User: The target is a bacterial pyridoxamine 5'-phosphate oxidase N-terminal domain-containing protein: MTRDQVLEFVKAHPASFMATVDGGEPRVRAMHTALIEPVGLTFCTGVNKDVHRQLVANPSVELAYWDPKTGVQVRVRGEMEHLDDLDLKKRIVNDVFTFLQPVVEQFGYDVLSLFRLAKGTSIVWRAAQGAAPMEVAEF

The starting binder is a nanobody: EVQLVESGGGLVQPGGSLRLSCVGSGRYFAFLNVGWYRQAPGQEPEFLARIDFYRFTDYADSVKGRFTISRDLAKSTVYLQMDYLKPEDTAVYYCNAESDEGTETAWGQGTQVTVSS

The predicted pose of the binder on its target:
Amino acid sequence: MTRDQVLEFVKAHPASFMATVDGGEPRVRAMHTALIEPVGLTFCTGVNKDVHRQLVANPSVELAYWDPKTGVQVRVRGEMEHLDDLDLKKRIVNDVFTFLQPVVEQFGYDVLSLFRLAKGTSIVWRAAQGAAPMEVAEF
Amino acid sequence: EVQLVESGGGLVQPGGSLRLSCVGSGRYFAFLNVGWYRQAPGQEPEFLARIDFYRFTDYADSVKGRFTISRDLAKSTVYLQMDYLKPEDTAVYYCNAESDEGTETAWGQGTQVTVSS
Repeated sequence: MTRDQVLEFVKAHPASFMATVDGGEPRVRAMHTALIEPVGLTFCTGVNKDVHRQLVANPSVELAYWDPKTGVQVRVRGEMEHLDDLDLKKRIVNDVFTFLQPVVEQFGYDVLSLFRLAKGTSIVWRAAQGAAPMEVAEF
Repeated sequence: EVQLVESGGGLVQPGGSLRLSCVGSGRYFAFLNVGWYRQAPGQEPEFLARIDFYRFTDYADSVKGRFTISRDLAKSTVYLQMDYLKPEDTAVYYCNAESDEGTETAWGQGTQVTVSS
């Protein structure tokens, strides 16, 4: 898949499983992709979350996206950028995660943490192709 | 620290409905995973339902289709809608809030649900 094909796949399947590192140990959880754009994949979480602490300490990450209907899996690995961007937080709350509006009205935007995967490696596996080599490309 | 208060329990006839509420305190309640558990006398605690920050839900097989978890962040409240109640649903119902890694947890005091004719 090209970068644009990966972005389109993620738009259709925005729920990811995000792998991170905590003191040399693997961690994984479901993370919804907040923005899917040419600049990359942006995530919004709380500053109190373990994933925030883990990504700040070690930005190495792998995302897994899965389409159960076609049996296609897309993984993207790379390093997260920790973003300090109030306007982007406002955009996400106003346009994507609107359920957070009462939270930021009450507690401010400093409760939110943003991370972006701008580049890395994509790995595509297709159930229909069986033992065929995985497609590996630059993201 | 997050504190949780359950309400909405009571006596209901078989086939009836109840809605439980779990009110959470603190600015980080919205970011915690919130679940419902129940315990009848002499029984092990039973997981029922959980809702996360993104509002993804997970249910025990025993309550799928009858119970619905939901979240209202403006009210700092998580609900458990319980429909088609049976006598075997009689228990003390607890809400729980925890971090993704399970390293931080809080429990409410519980609310009694009694299903009896």

Where do they meet?

Reply: The target offers a hydrophobic surface including F99, L100, V103, F107, V111 and L112, a strand carrying M31 and H32, and a polar region around R29, N48, K49 and D50. Numbering is sequential along each chain. All structures and binding outcomes here are predictions, untested by experiment.

User: What does F56P do in the binder's CDR2?

Reply: F56 has no consistent contact with the target. The mutant is predicted to bind worse. Proline finds no partner either, while binder Y54 loses target F97 and binder R55 loses target F99. Its rigid backbone may displace these neighbours, so F56 stays.

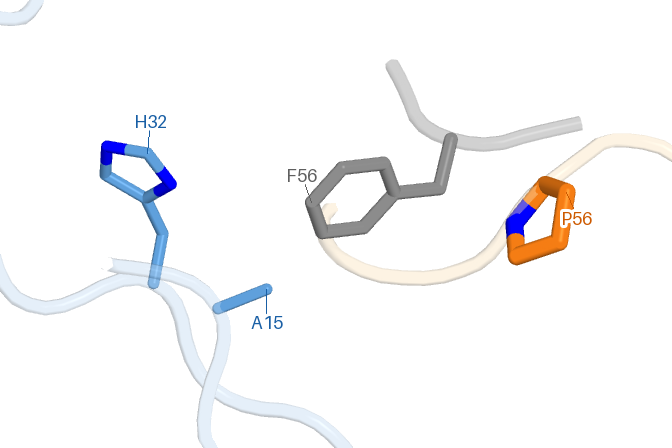
F56P near target A15 and H32, with the old side chain gray, the new one orange and target residues blue. These views use one predicted model apiece and draw its polar contacts as dashes; the text counts only contacts that most of the models share.

User: And Y28T in CDR1?

Reply: Y28 rests against target V47, N48 and V111. The mutation is expected to enhance affinity and is carried forward. Threonine keeps only N48, but binder F56 now reaches target A15 and A30, suggesting that the nanobody settles differently.

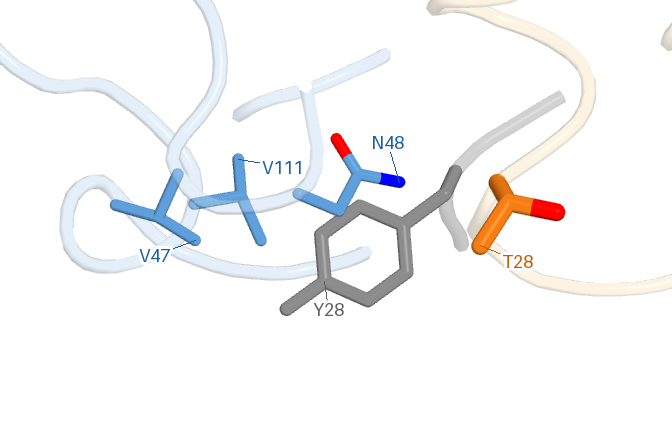
Y28T beside target V47, N48 and V111.

User: What about F31S+E101D?

Reply: F31 nestles among target G46, N48, K49, V103, V111 and L112. E101, in CDR3, forms salt bridges with target R27 and R29 and hydrogen bonds with D50 and Q54. Predicted binding is far worse, and the pair is dropped. S31 hydrogen-bonds to target N48 and keeps K49 but leaves the hydrophobic residues, while D101 loses the salt bridges. Either loss could matter.

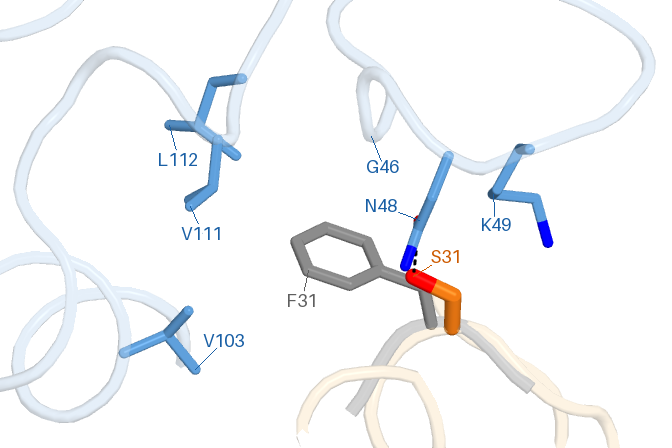
F31S among target G46, N48, K49, V103, V111 and L112.

User: How does F53R fare?

Reply: F53, in CDR2, lies against target L100. This mutation is expected to reduce affinity sharply, so F53 stays. The mutant cannot be placed reliably on the target, plausibly because a charged side chain is costly to bury against a hydrophobic surface.

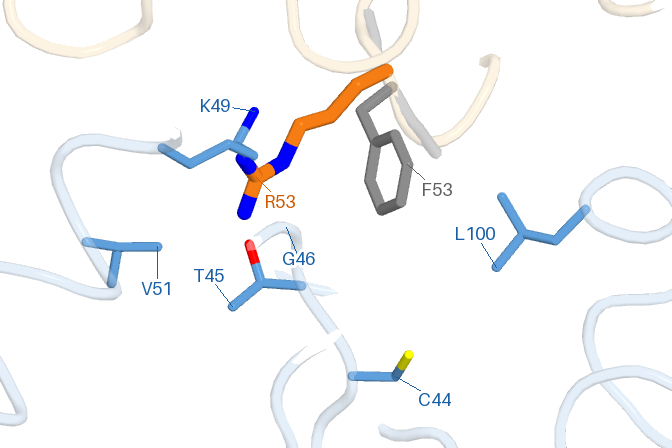
F53R laid onto the earlier design's pose, near target C44, T45, G46, K49, V51 and L100.

User: What happens with S99D+E104K in CDR3?

Reply: S99 only grazes target D50, and E104 has no stable partner. This mutant is predicted to bind better and becomes the best design so far. D99 forms a salt bridge with target K49 and a hydrogen bond to the backbone of D50, despite their like charges. K104 pairs with target D50 and bonds to the backbone of N48. Matching these adjacent opposite charges probably helps, though neither mutation is tested alone.

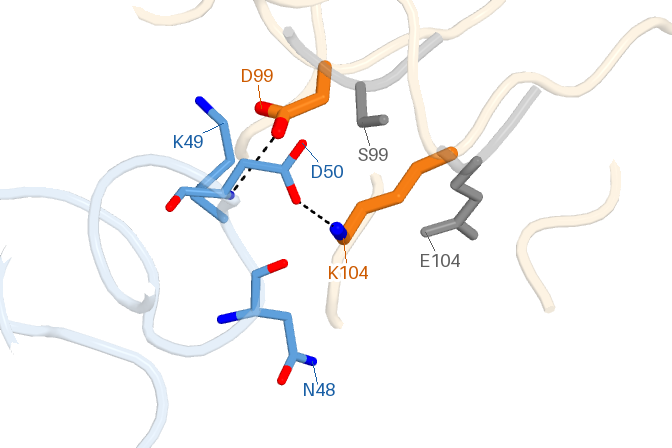
S99D+E104K beside target N48, K49 and D50.

User: And G26Y?

Reply: G26 brushes target F107. The mutant is predicted to bind much worse and is set aside. Tyrosine makes no lasting contact, binder F31 loses target V103, and binder F56 loses target H32. The loop may depend on glycine's backbone freedom.

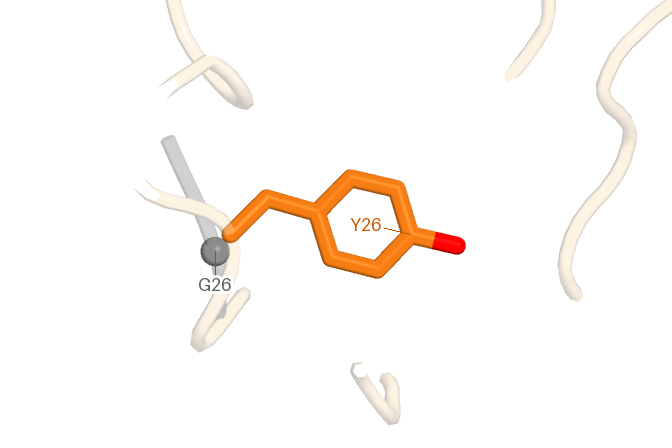
G26Y, with no target residue close enough to be drawn.

User: What about G26L+R55N+F56S+D99M?

Reply: G26 skims target F107, R55 touches target F99, F56 meets target H32, and D99 engages target K49 and D50. Together the mutations are expected to reduce affinity greatly, and none is kept. L26 gains packing against target V103, Q106 and F107, but the other new residues make little or no contact. Those losses, including the K49 salt bridge, may outweigh the gain.

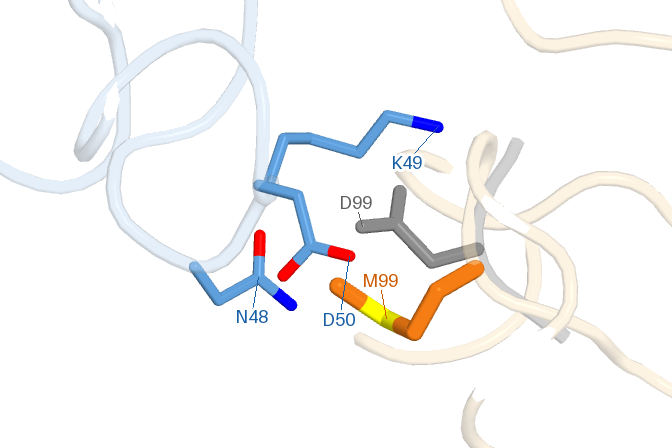
D99M near target N48, K49 and D50.

User: What does T103S do?

Reply: T103 hydrogen-bonds to target D50. Predicted affinity is essentially unchanged, and threonine stays. Serine makes the same bond, so the extra methyl group seems dispensable.

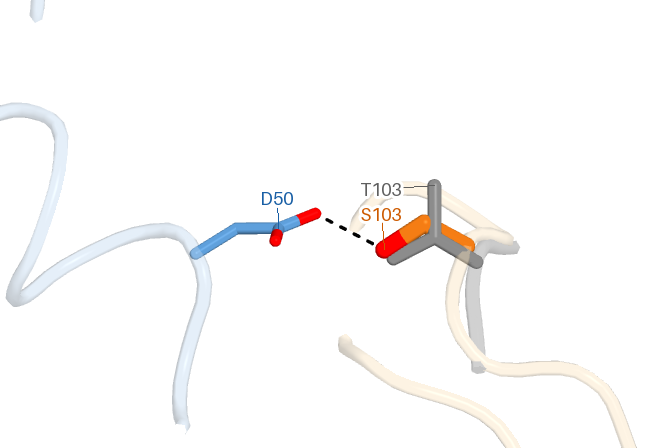
T103S beside target D50.

User: And T28L+R55Q+E101D+T105D?

Reply: T28 hydrogen-bonds to target N48, R55 touches target F99, E101 pairs with target R29, and T105 has no regular partner. The mutant is predicted to bind about as well as the best design so far, which stands. L28 contacts target V47, N48 and V111, Q55 keeps target F99, D101 keeps target R29 and adds Q54, and D105 remains unengaged. Preserving the main partners may explain the tie, though effects could also cancel.

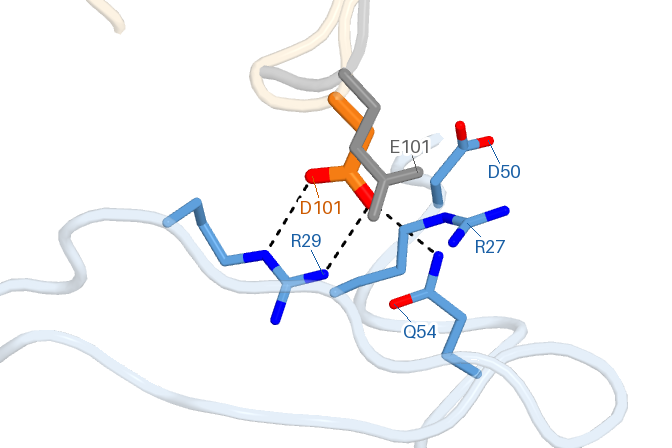
E101D near target R27, R29, D50 and Q54.

User: What about E101D alone?

Reply: E101 lies against target D50 while pairing with R29. Expected affinity stays about level, so the mutation is not adopted here. Aspartate retains the salt bridge and bonds to target Q54, while binder K104 loses its bond to target N48. Either acid appears to serve.

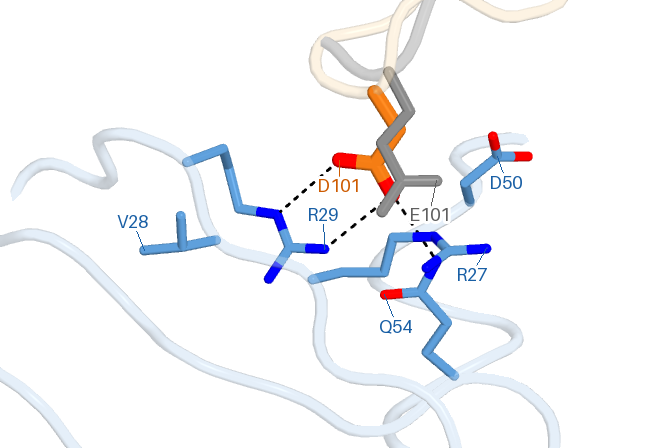
E101D with target R27, V28, R29, D50 and Q54.

User: How does F31Y+F53R fare?

Reply: F31 contacts target T45, G46, K49, V103, V111 and L112, and F53 covers target F99 and L100. The pair is predicted to bind far worse and is discarded. No dependable binding arrangement emerges. F53R did the same alone, so this says little about tyrosine at 31.

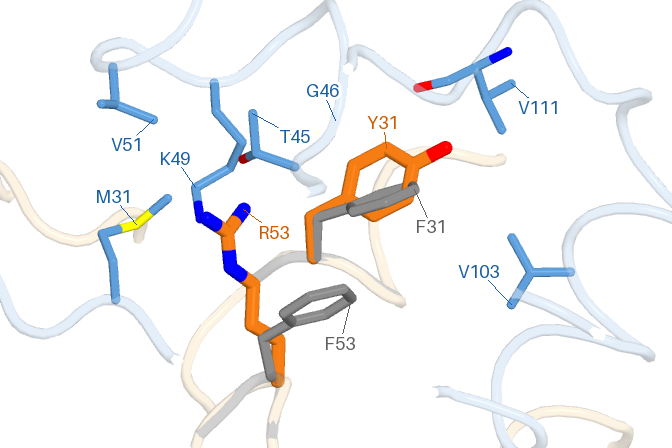
F31Y+F53R laid onto the earlier design's pose, near target M31, T45, G46, K49, V51, V103 and V111.

User: And Y54H+D99K?

Reply: Y54 lies against target M31, H32 and F97 and bonds to the H32 backbone, while D99 pairs with target K49. A large drop in affinity is expected, so both stay. H54 loses target M31 and the backbone bond, and K99 merely touches target D50. A smaller ring and a positive charge near K49 could each be responsible.

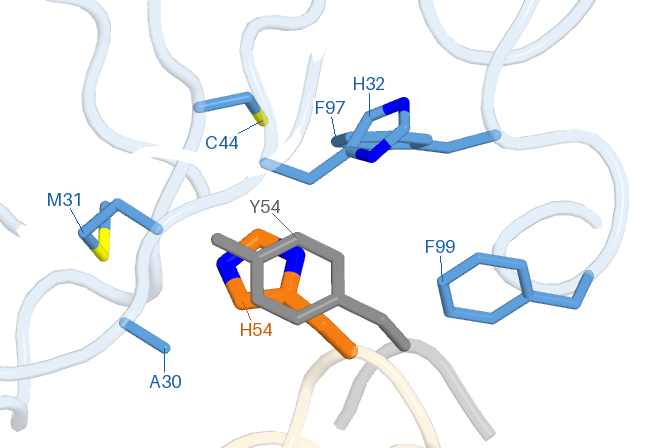
Y54H among target A30, M31, H32, C44, F97 and F99.

User: What about Y54W+K104Q?

Reply: Y54 has those same contacts, and K104 engages target D50 and the N48 backbone. This mutant is predicted to bind much worse and is not kept. W54 adds target F99 and moves its hydrogen bond to the backbone of target A30. Q104 keeps the N48 bond but cannot form the salt bridge. The lost charge or the bulkier ring may be the cost.

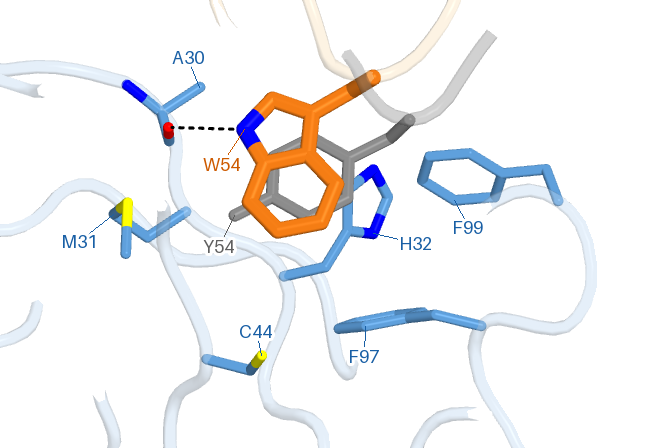
Y54W among target A30, M31, H32, C44, F97 and F99.

User: What happens with A30F+F31S+R55G+E101D?

Reply: Binder A30 touches target V103, and F31 spans from target K49 to V103, V111 and L112. R55 meets target F99, and E101 pairs with target R29. The combination is expected to enhance affinity and becomes the best design so far.

F30 now covers target L100, V103, V111 and L112, while S31 hydrogen-bonds to target N48 and keeps the backbone bond to K49. G55 loses contact, D101 engages target R29 and Q54, and binder F53 gains target T45. Since F31S+E101D fared badly earlier, the ring at 30 plausibly replaces the one lost at 31. That remains an inference, because positions 55, 99 and 104 also differ between those mutants.

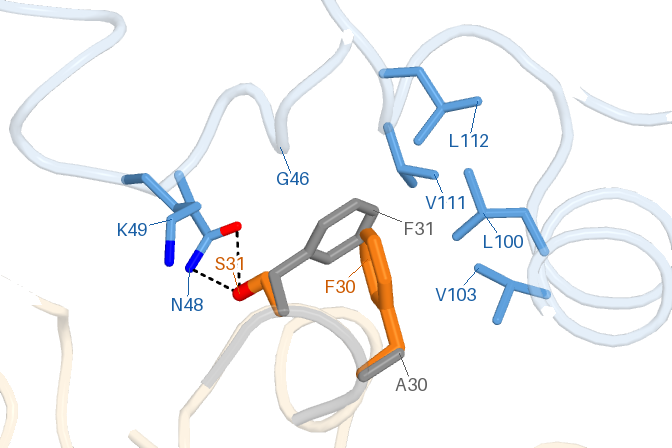
A30F+F31S among target G46, N48, K49, L100, V103, V111 and L112.

User: And R27D+T28G+F56N+D101Y?

Reply: Binder R27, T28 and F56 touch target F107, N48 and H32 respectively, and D101 pairs with target R29. Predicted affinity falls steeply, and the set is dropped. The mutant's placement is too uncertain for contacts to explain the result, although tyrosine cannot supply the acid's charge.

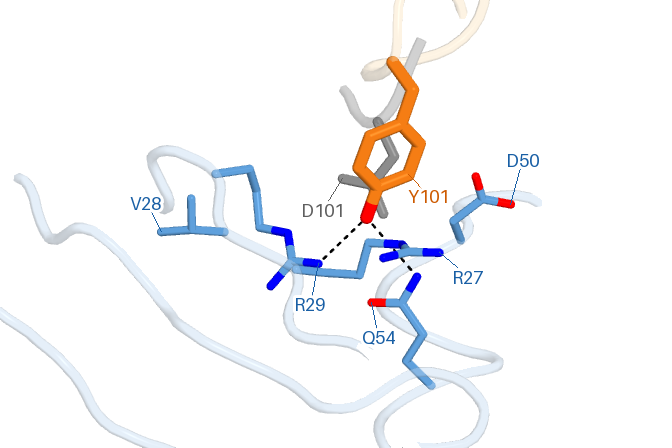
D101Y near target R27, V28, R29, D50 and Q54.

User: What about F30H+F53Y+D101L+K104G?

Reply: F30 sits on the hydrophobic surface, F53 contacts target T45, F99 and L100, and D101 and K104 pair with target R29 and D50. The mutant is predicted to bind far worse and is set aside. H30 loses target L100 and L112, and Y53 loses target T45. The salt bridges at 101 and 104 vanish, as does that from binder D99 to target K49. Packing and charge pairing probably both suffer.

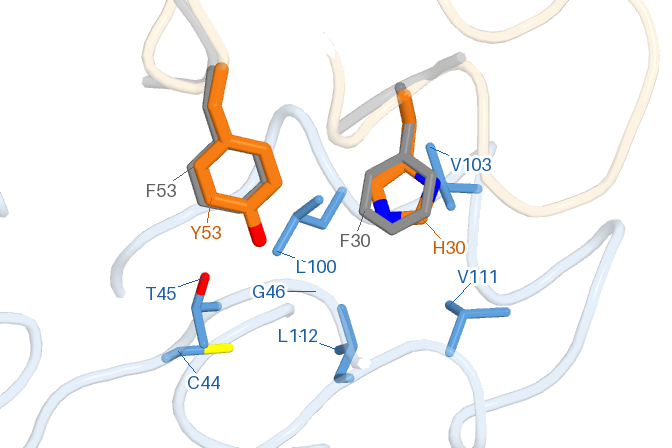
F30H+F53Y among target C44, T45, G46, L100, V103, V111 and L112.

User: How does S31D+F53S fare?

Reply: S31 bonds to target N48 and K49, and F53 rests on target T45, F99 and L100. These mutations are expected to reduce affinity greatly, so neither is kept. D31 bonds to the backbone of target G46 and forms a salt bridge with K49, but binder D99 loses its own. S53 scarcely reaches the target. The mutant seems to trade one salt bridge for another while giving up hydrophobic packing.

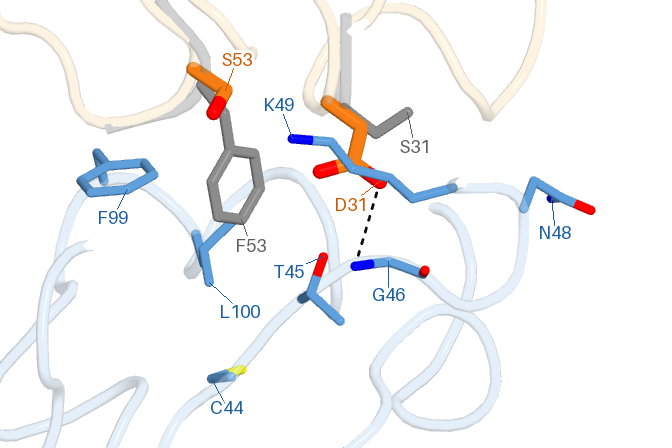
S31D+F53S near target C44, T45, G46, N48, K49, F99 and L100.

User: And T28Y+S31F+D99S+K104E?

Reply: T28 and S31 contact target N48, while D99 and K104 pair with target K49 and D50. With these starting residues restored, predicted binding is far worse. Y28 and F31 regain much of their old packing, but binder F30 loses target L100 and L112, and S99 and E104 form no salt bridges. The adjacent rings may compete for one surface, compounding the loss of charge pairing.

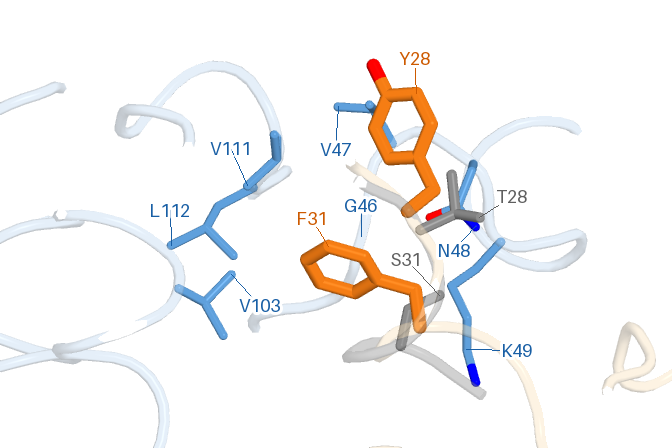
T28Y+S31F among target G46, V47, N48, K49, V103, V111 and L112.

User: Which design is best overall?

Reply: It carries Y28T+A30F+F31S+R55G+S99D+E101D+E104K and is predicted to bind far better than the start, with a confidently modelled interface: EVQLVESGGGLVQPGGSLRLSCVGSGRTFFSLNVGWYRQAPGQEPEFLARIDFYGFTDYADSVKGRFTISRDLAKSTVYLQMDYLKPEDTAVYYCNAEDDDGTKTAWGQGTQVTVSS

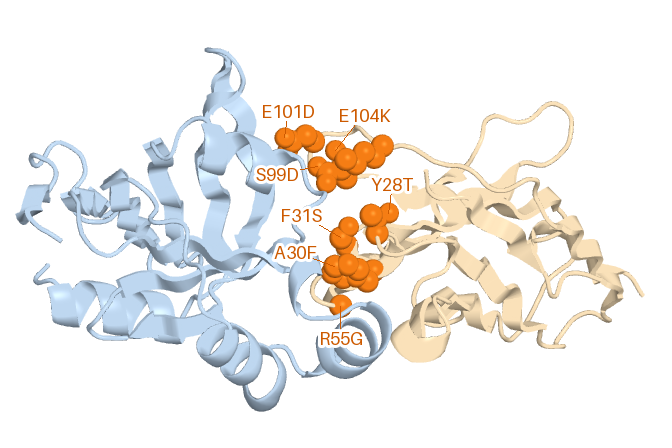
The final complex, with the target pale blue, the binder pale orange and side chains that differ from the start as orange spheres.

User: What does this target want from a binder?

Reply: The predictions favor a CDR1 phenylalanine against target V103, V111 and L112, in the best design at position 30, with a small polar serine at 31 facing target N48 and K49. In CDR2, they favor F53 on target F99 and L100, and Y54 against target M31, H32 and F97. Framework L73 and A74 extend the hydrophobic contact.

In CDR3, they favor complementary charges: acids at 99 and 100 for target K49, either acid at 101 for target R29, and lysine at 104 for target D50, which also accepts a hydroxyl from position 103.

They disfavor arginine at 53, proline at 56 and tyrosine at 26. Mutants that remove CDR3 salt bridges, replace Y54, shrink F53 or put rings at both 30 and 31 also fare poorly, though that evidence comes from combined mutations.